Changes to a minibinder against a gamma-glutamyl-gamma-aminobutyrate hydrolase family protein

The target is a gamma-glutamyl-gamma-aminobutyrate hydrolase family protein from the DPANN group.

Target sequence: MILIISTCEEKLSELEFVKPIEDIVEKDVEKDFTTKHYSQLTKSDAIKADKLIICGNALKDTQYLGGIEKFSFLKDFEKPVLGICAGMQIIAKIYGSEFVEKTEIGIEYINISDKDVLFDNERASVYQFHKRVVKPSSDFKILAKSDTGTVHAIKHKTKTFYGVLFHPESRHKEIIENFLKI

Starting binder sequence: GIEELLEKMVKWAEDNLLDKSARFAQRVLDSFRENGSLGKEVLERMREYAYATISHFKDIILYVVEKAEAQ

This is the structural model for those sequences.
């Protein structure tokens, strides 16, 4: 069972950031999914999940920053996790990373130094839509950076936790499909 | 109704710094206010915008088109 976690402040935003993820997961008829807003997560939800996807949110959204503690269970979680934009920020913060204010909107090139299982190519044009970037802690290896030096993908060194700062639900949906195959 | 949904669409684009999308959404809202409905040409332009844009906004636009056509 795949647990999809919304971090959006508004239902309208979920059409952009959550629905596309649900659509991708639904195509795999052998996998069930459940979608929950992070504020409504229970211990039972995490226990039942085989994989987590933590969705991104609207550029204006900031409430999730005060709710990162709701994700403290990730310290004890051992199954695969993908964090998208806000989701990457959450995973990174739980493991001691810092945020830096930097607004980047639009198409940008990334260079993938380690494809791992997520990436098919060593360079891609991605859609970015964020007001803050991550300085990863020593718990993470860097998989990709943009030409402007922004870290766009990370992996936890010992857990199957991936973060991407760009929005694969908008552009490069194969990354989500590759994650689901793990 | 449709007018309230269009108002939310404009505000969403503005709040998320999607200036081009906000101007487009405002023109759709203005057209609705002038005519009382979204005509076929306006709905076609909304679909064209949704499929042409590289930004987030596609699925919100298509949702509004769907609601307007179901009316």
């Amino acid at each position: 069972m795949i647990l999809i976690i919304s971090t959006c402040e508004e239902k309208l935003s979920e059409l952009e950031f959550v629905k596309p993820i649900e659509d991708i997961v639904e195509k795999d008829v052998e996998k069930d999914f459940t979608t929950k807003h992070y504020s409504q997560l229970t211990k039972s939800d995490a226990i039942k999940a085989d994989k987590l996807i933590i969705c991104g949110n609207a550029l204006k959204d900031t409430q999730y920053l005060g709710g990162i503690e709701k994700f403290s269970f990730l310290k004890d979680f051992e199954k695969p996790v993908l964090g998208i934009c806000a989701g990457m920020q959450i995973i990174a913060k739980i493991y001691g990373s810092e945020f830096v204010e930097k607004t980047e909107i639009g198409i940008e090139y990334i260079n993938i130094s380690d494809k791992d299982v997520l990436f098919d190519n060593e360079r891609a044009s991605v859609y970015q839509f964020h007001k803050r970037v991550v300085k990863p802690s020593s718990d993470f290896k860097i998989l990709a950076k943009s030409d402007t030096g922004t870290v766009h993908a990370i992996k936890h060194k010992t857990k199957t936790f991936y973060g991407v700062l760009f929005h694969p639900e908008s552009r490069h949906k194969e990354i989500i499909e590759n994650f689901l195959k793990i | 109704g449709i007018e309230e949904l269009l108002e939310k669409m404009v505000k969403w684009a503005e709040d998320n710094l999607l200036d081009k999308s906000a101007r487009f959404a405002q023109r759709v809202l203005d057209s609705f206010r002038e005519n009382g409905s979204l005509g076929k040409e306006v709905l076609e332009r909304m679909r064209e915008y949704a499929y042409a844009t590289i930004s987030h906004f596609k699925d919100i636009i298509l949702y509004v088109v769907e609601k307007a056509e179901a009316q």

All structures and binding effects here are model predictions, and experiments might show something different.

The first variant is I54V, in a binder loop where the isoleucine rests against target I107. Predicted binding is essentially unchanged, and the starting design remains the running best. Valine, one carbon smaller, loses I107 and only grazes target Y127 and S170, which suggests that the I107 contact is worth little by itself.

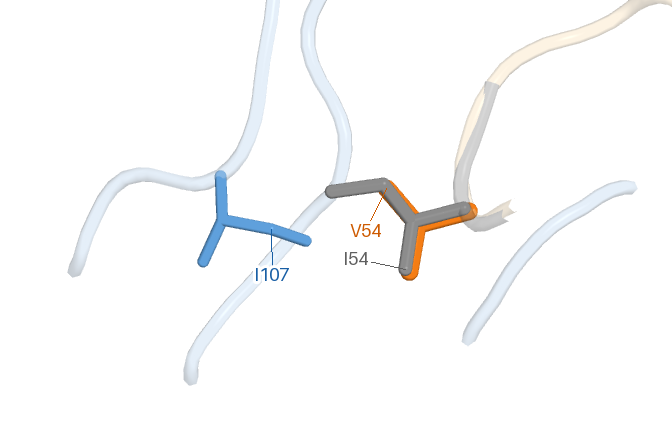
I54V beside target I107, with the old side chain in gray, the new one in orange and the target in blue. These views use one predicted model apiece and draw its polar contacts as dashes; the discussion ignores those that don't recur across predictions.

Next comes L17S+D59N. Binder L17, in a loop, lies against target L59 and I105; D59, in helix 4, leans on target L15 and hydrogen-bonds through its backbone to target E16, bringing the two carboxylates close. The pair ranks higher and becomes the running best. N59 keeps those contacts and adds a hydrogen bond to the L15 backbone, while S17 hardly reaches the leucine's partners and binder N16 comes off target F129. Trading charge repulsion for a hydrogen bond is a plausible explanation, though neither change is tested alone.

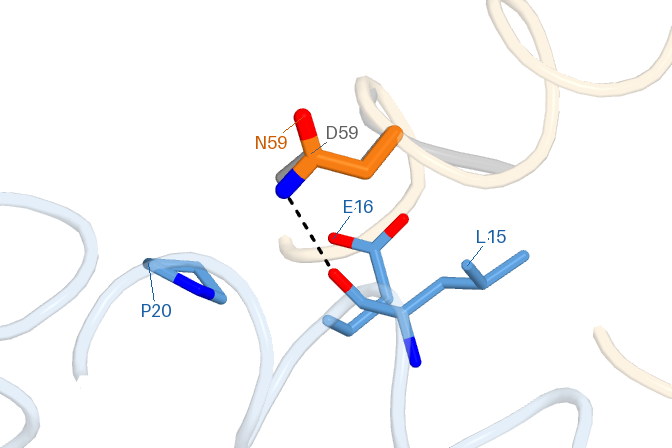
D59N with target L15, E16 and P20.

I60F changes a helix 4 residue that nestles among target L12, L15 and E16 and makes a backbone hydrogen bond to E16. The modelled interaction gets much weaker. Phenylalanine keeps the bond but packs only against L12. Binder H56 shifts its contacts, binder W12 loses L12, and binder K58 loses its backbone bond to E16. The ring is probably too bulky to settle here without disturbing its neighbours.

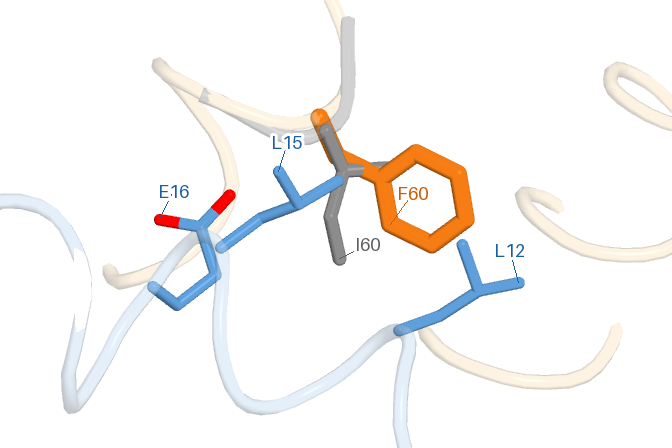
I60F among target L12, L15 and E16.

One helical turn along, Y63D replaces a binder tyrosine that lies on target L15. This variant is predicted to bind far worse. It cannot be placed reliably on the target, so there are no new contacts to read. A short, charged side chain would presumably be poor cover for a leucine.

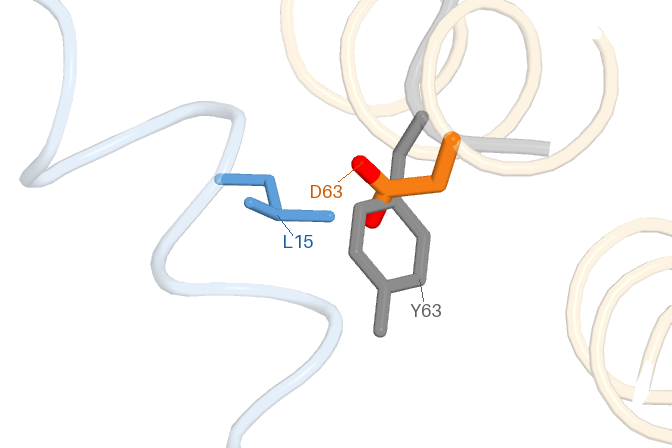
Y63D, laid onto the earlier design's pose, near target L15.

I60A returns to the binder isoleucine seated against target L12, L15 and E16. Predicted binding is sharply reduced. Alanine retains only the backbone bond to E16, and contacts rearrange as far away as binder W12 and D15. The likely cost is the lost hydrophobic packing, which a methyl group cannot supply.

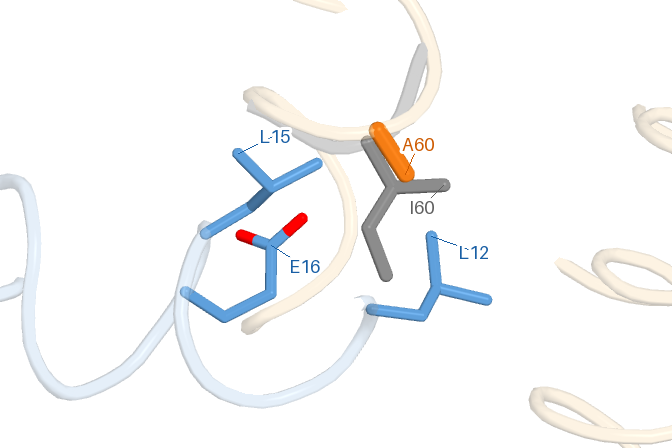
I60A with target L12, L15 and E16.

S55D alters a binder loop serine in contact with target Y127. The modelled interaction gets stronger, and S55D joins L17S+D59N in the running best. The aspartate itself only brushes Y127, but its neighbour H56 gains a hydrogen bond to target E16, a backbone hydrogen bond to Y127 and packing against target F129. The benefit therefore looks indirect, perhaps through a loop conformation that seats the histidine better.

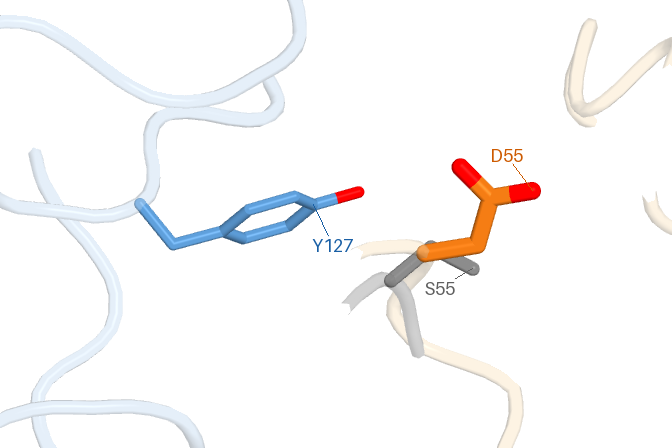
S55D next to target Y127.

In I54F+N59T, the binder residues replaced are the isoleucine on target I107 and the asparagine bonded to the backbone of target L15. The variant ranks lower than the running best. F54 still meets I107, while T59 lies against target L15 and E16 without the hydrogen bond to L15. Losing that bond may be the cost, but the larger ring at 54 could also contribute.

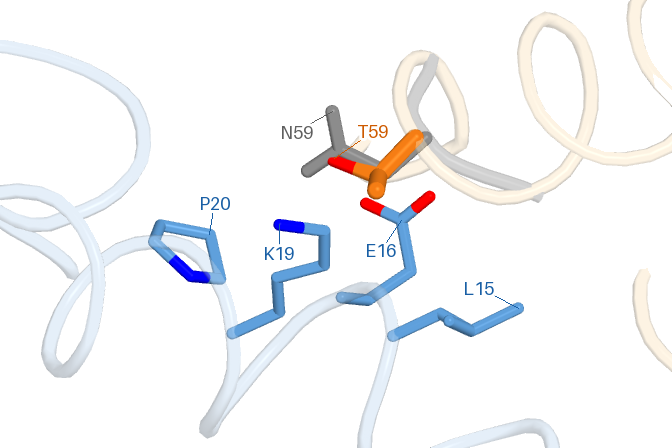
N59T with target L15, E16, K19 and P20.

I60V takes one carbon from the binder side chain that spans target L12, L15 and E16. It is predicted to destabilize the complex. Valine holds on to L12 and E16 but no longer reaches L15, and binder H56 loses its packing against target E169. Taken with alanine and phenylalanine, this points to a site closely matched to the size and shape of isoleucine.

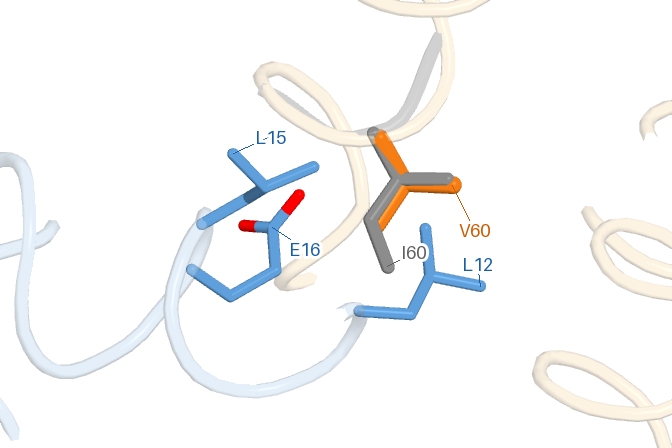
I60V beside target L12, L15 and E16.

Y63W exchanges the binder's aromatic residue on target L15 for a larger one. It ranks about level with the running best, so tyrosine stays. Tryptophan covers L15 and extends to target L12, with no evident return for the extra reach. Given the aspartate result, what seems to matter is a broad nonpolar face over L15, which either ring provides.

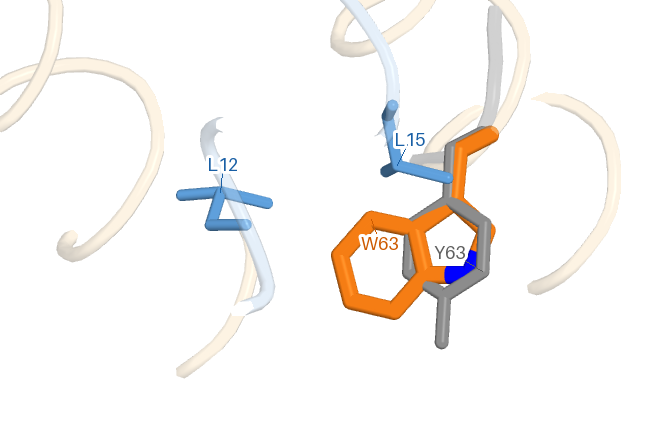
Y63W with target L12 and L15.

F57N changes a binder loop residue whose contact with the target is a backbone hydrogen bond to E16. Predicted binding is reduced. N57 loses that bond and only skims E16, although binder N59 now packs against the glutamate. Asparagine has the same backbone groups to offer, so the phenylalanine side chain probably helps hold the loop where the bond can form.

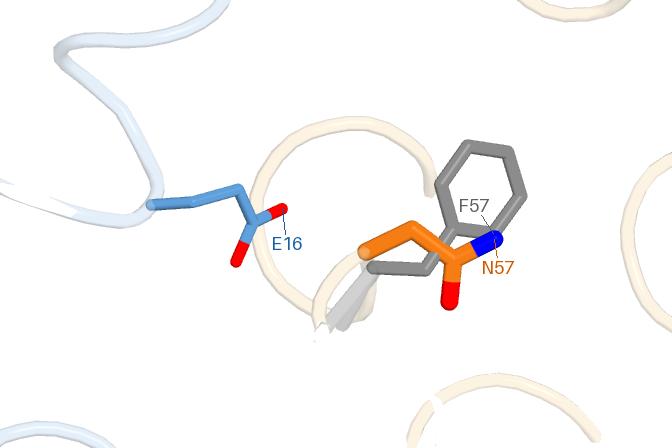
F57N near target E16.

S17E+R23K involves a binder loop serine just within reach of target L59 and I105, and a helix 2 arginine with no consistent target contact. Predicted binding is about the same, and neither change is kept. E17 lies against L59 and forms a salt bridge with target K131, while K23 stays out of the interface. The bridge may do little more than repay the cost of taking its charges partly out of water.

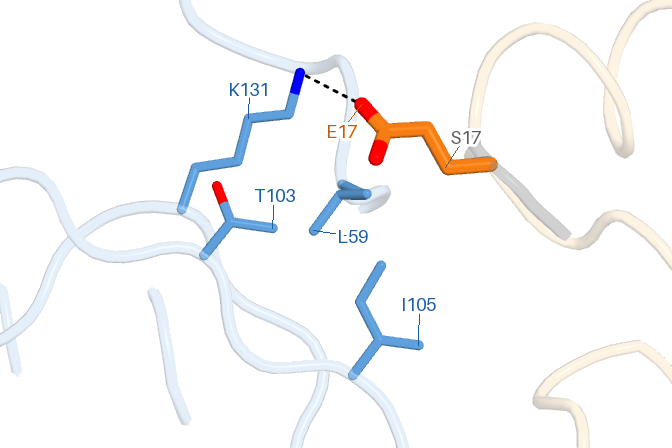
S17E with target L59, T103, I105 and K131.

D15P+I54S replaces the binder's helix 1 aspartate, which touches target K60, and the loop isoleucine on target I107. This variant ranks far lower. P15 still touches K60, S54 leaves I107 and grazes target Y127, and binder W12 loses its packing against target E16. Proline may distort the helix that carries W12, and serine may loosen the loop in a way valine does not; the two effects cannot be separated here.

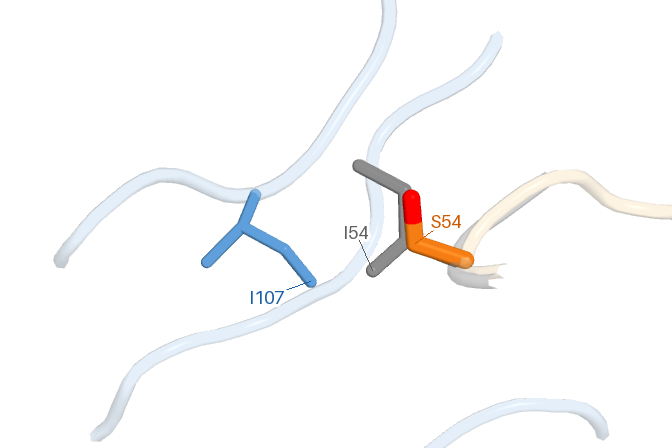
I54S beside target I107.

L18Y is at a binder loop leucine that sits against target F129. The modelled interaction becomes much weaker. The tyrosine keeps F129 and both packs against and hydrogen-bonds to target Y127, but binder H56 loses its backbone bond to Y127 and its contact with F129. Both had appeared with S55D, so the tyrosine seems to compete for a surface that the histidine uses to better effect.

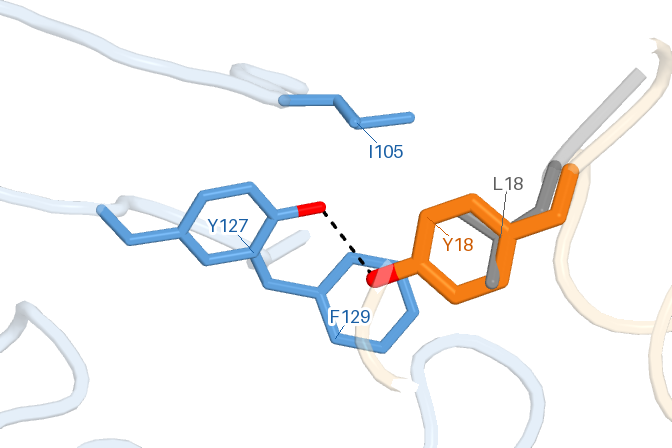
L18Y among target I105, Y127 and F129.

K8R+S17P changes two binder residues at the fringe of the interface, K8 in helix 1 near target L12 and S17 near target L59 and I105. The pair is predicted to bind worse. R8 remains marginal, P17 rests on L59, and binder N16 regains target F129. These contacts do not explain the loss; backbone strain from proline is one possibility.

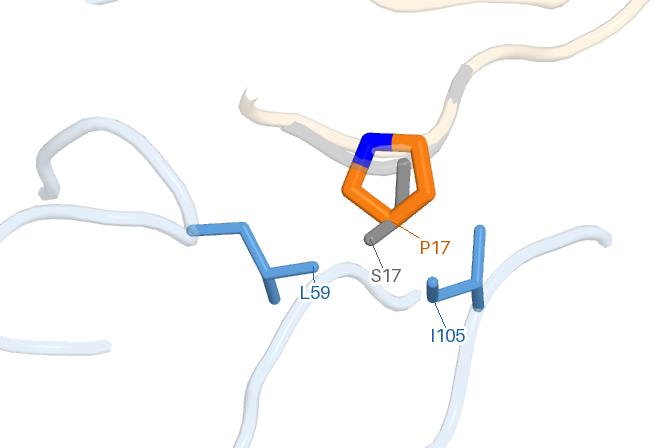
S17P with target L59 and I105.

D55Y+K58N replaces the binder aspartate that brushes target Y127 and the helix 4 lysine whose backbone bonds to target E16. Predicted binding is reduced. Y55 lies against Y127 and N58 preserves the backbone bond, but binder H56 loses its hydrogen bond to E16. That fits the idea that D55 helps position the histidine, although removing a positive charge near E16 could matter too.

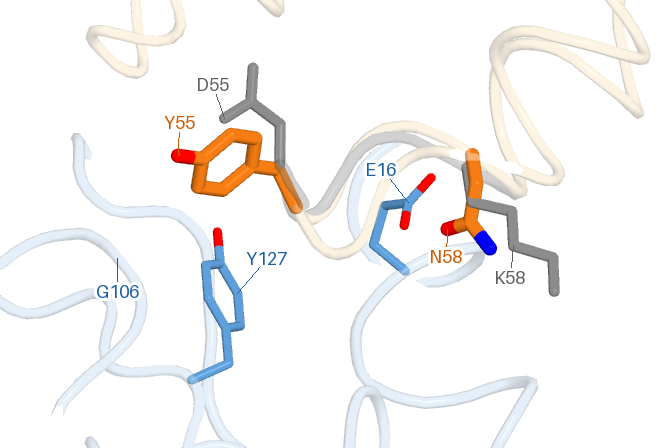
D55Y+K58N with target E16, G106 and Y127.

The best design overall carries L17S+S55D+D59N. It is predicted to bind far better than the starting design, and its interface is modelled with confidence.

Final binder sequence: GIEELLEKMVKWAEDNSLDKSARFAQRVLDSFRENGSLGKEVLERMREYAYATIDHFKNIILYVVEKAEAQ

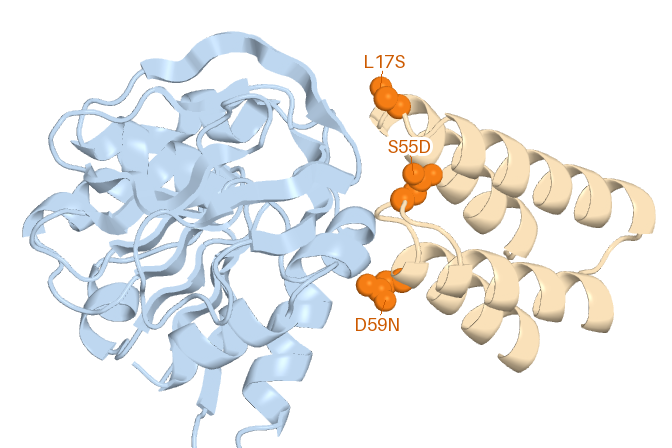
The final complex, with the target in pale blue, the binder in pale orange and the side chains changed by L17S+S55D+D59N as orange spheres.

The predictions favor a binder that covers target L12 and L15 with well-fitted nonpolar side chains and surrounds target E16 with backbone hydrogen bonds from binder residues 57 to 60. On the binder, that means isoleucine at 60, tyrosine or tryptophan at 63, phenylalanine at 57 and probably a neutral asparagine at 59, bonded to the L15 backbone. Binder H56 links target E16, Y127, F129 and E169, and appears best seated with aspartate at 55 and leucine at 18. Binder W12, on target L12, S13, E16 and F17, and N16, bonded to the backbone of target L59 and K60, complete the main contacts, though like H56 they are never varied.

The predictions disfavor a smaller or bulkier residue at binder position 60, aspartate at 63 and tyrosine at 18. Prolines at 15 and 17 and serine at 54 are suspect, but appear only in paired changes. Added contacts at the edge bring no clear predicted gain, so the priority is to preserve the fit around binder H56 and I60.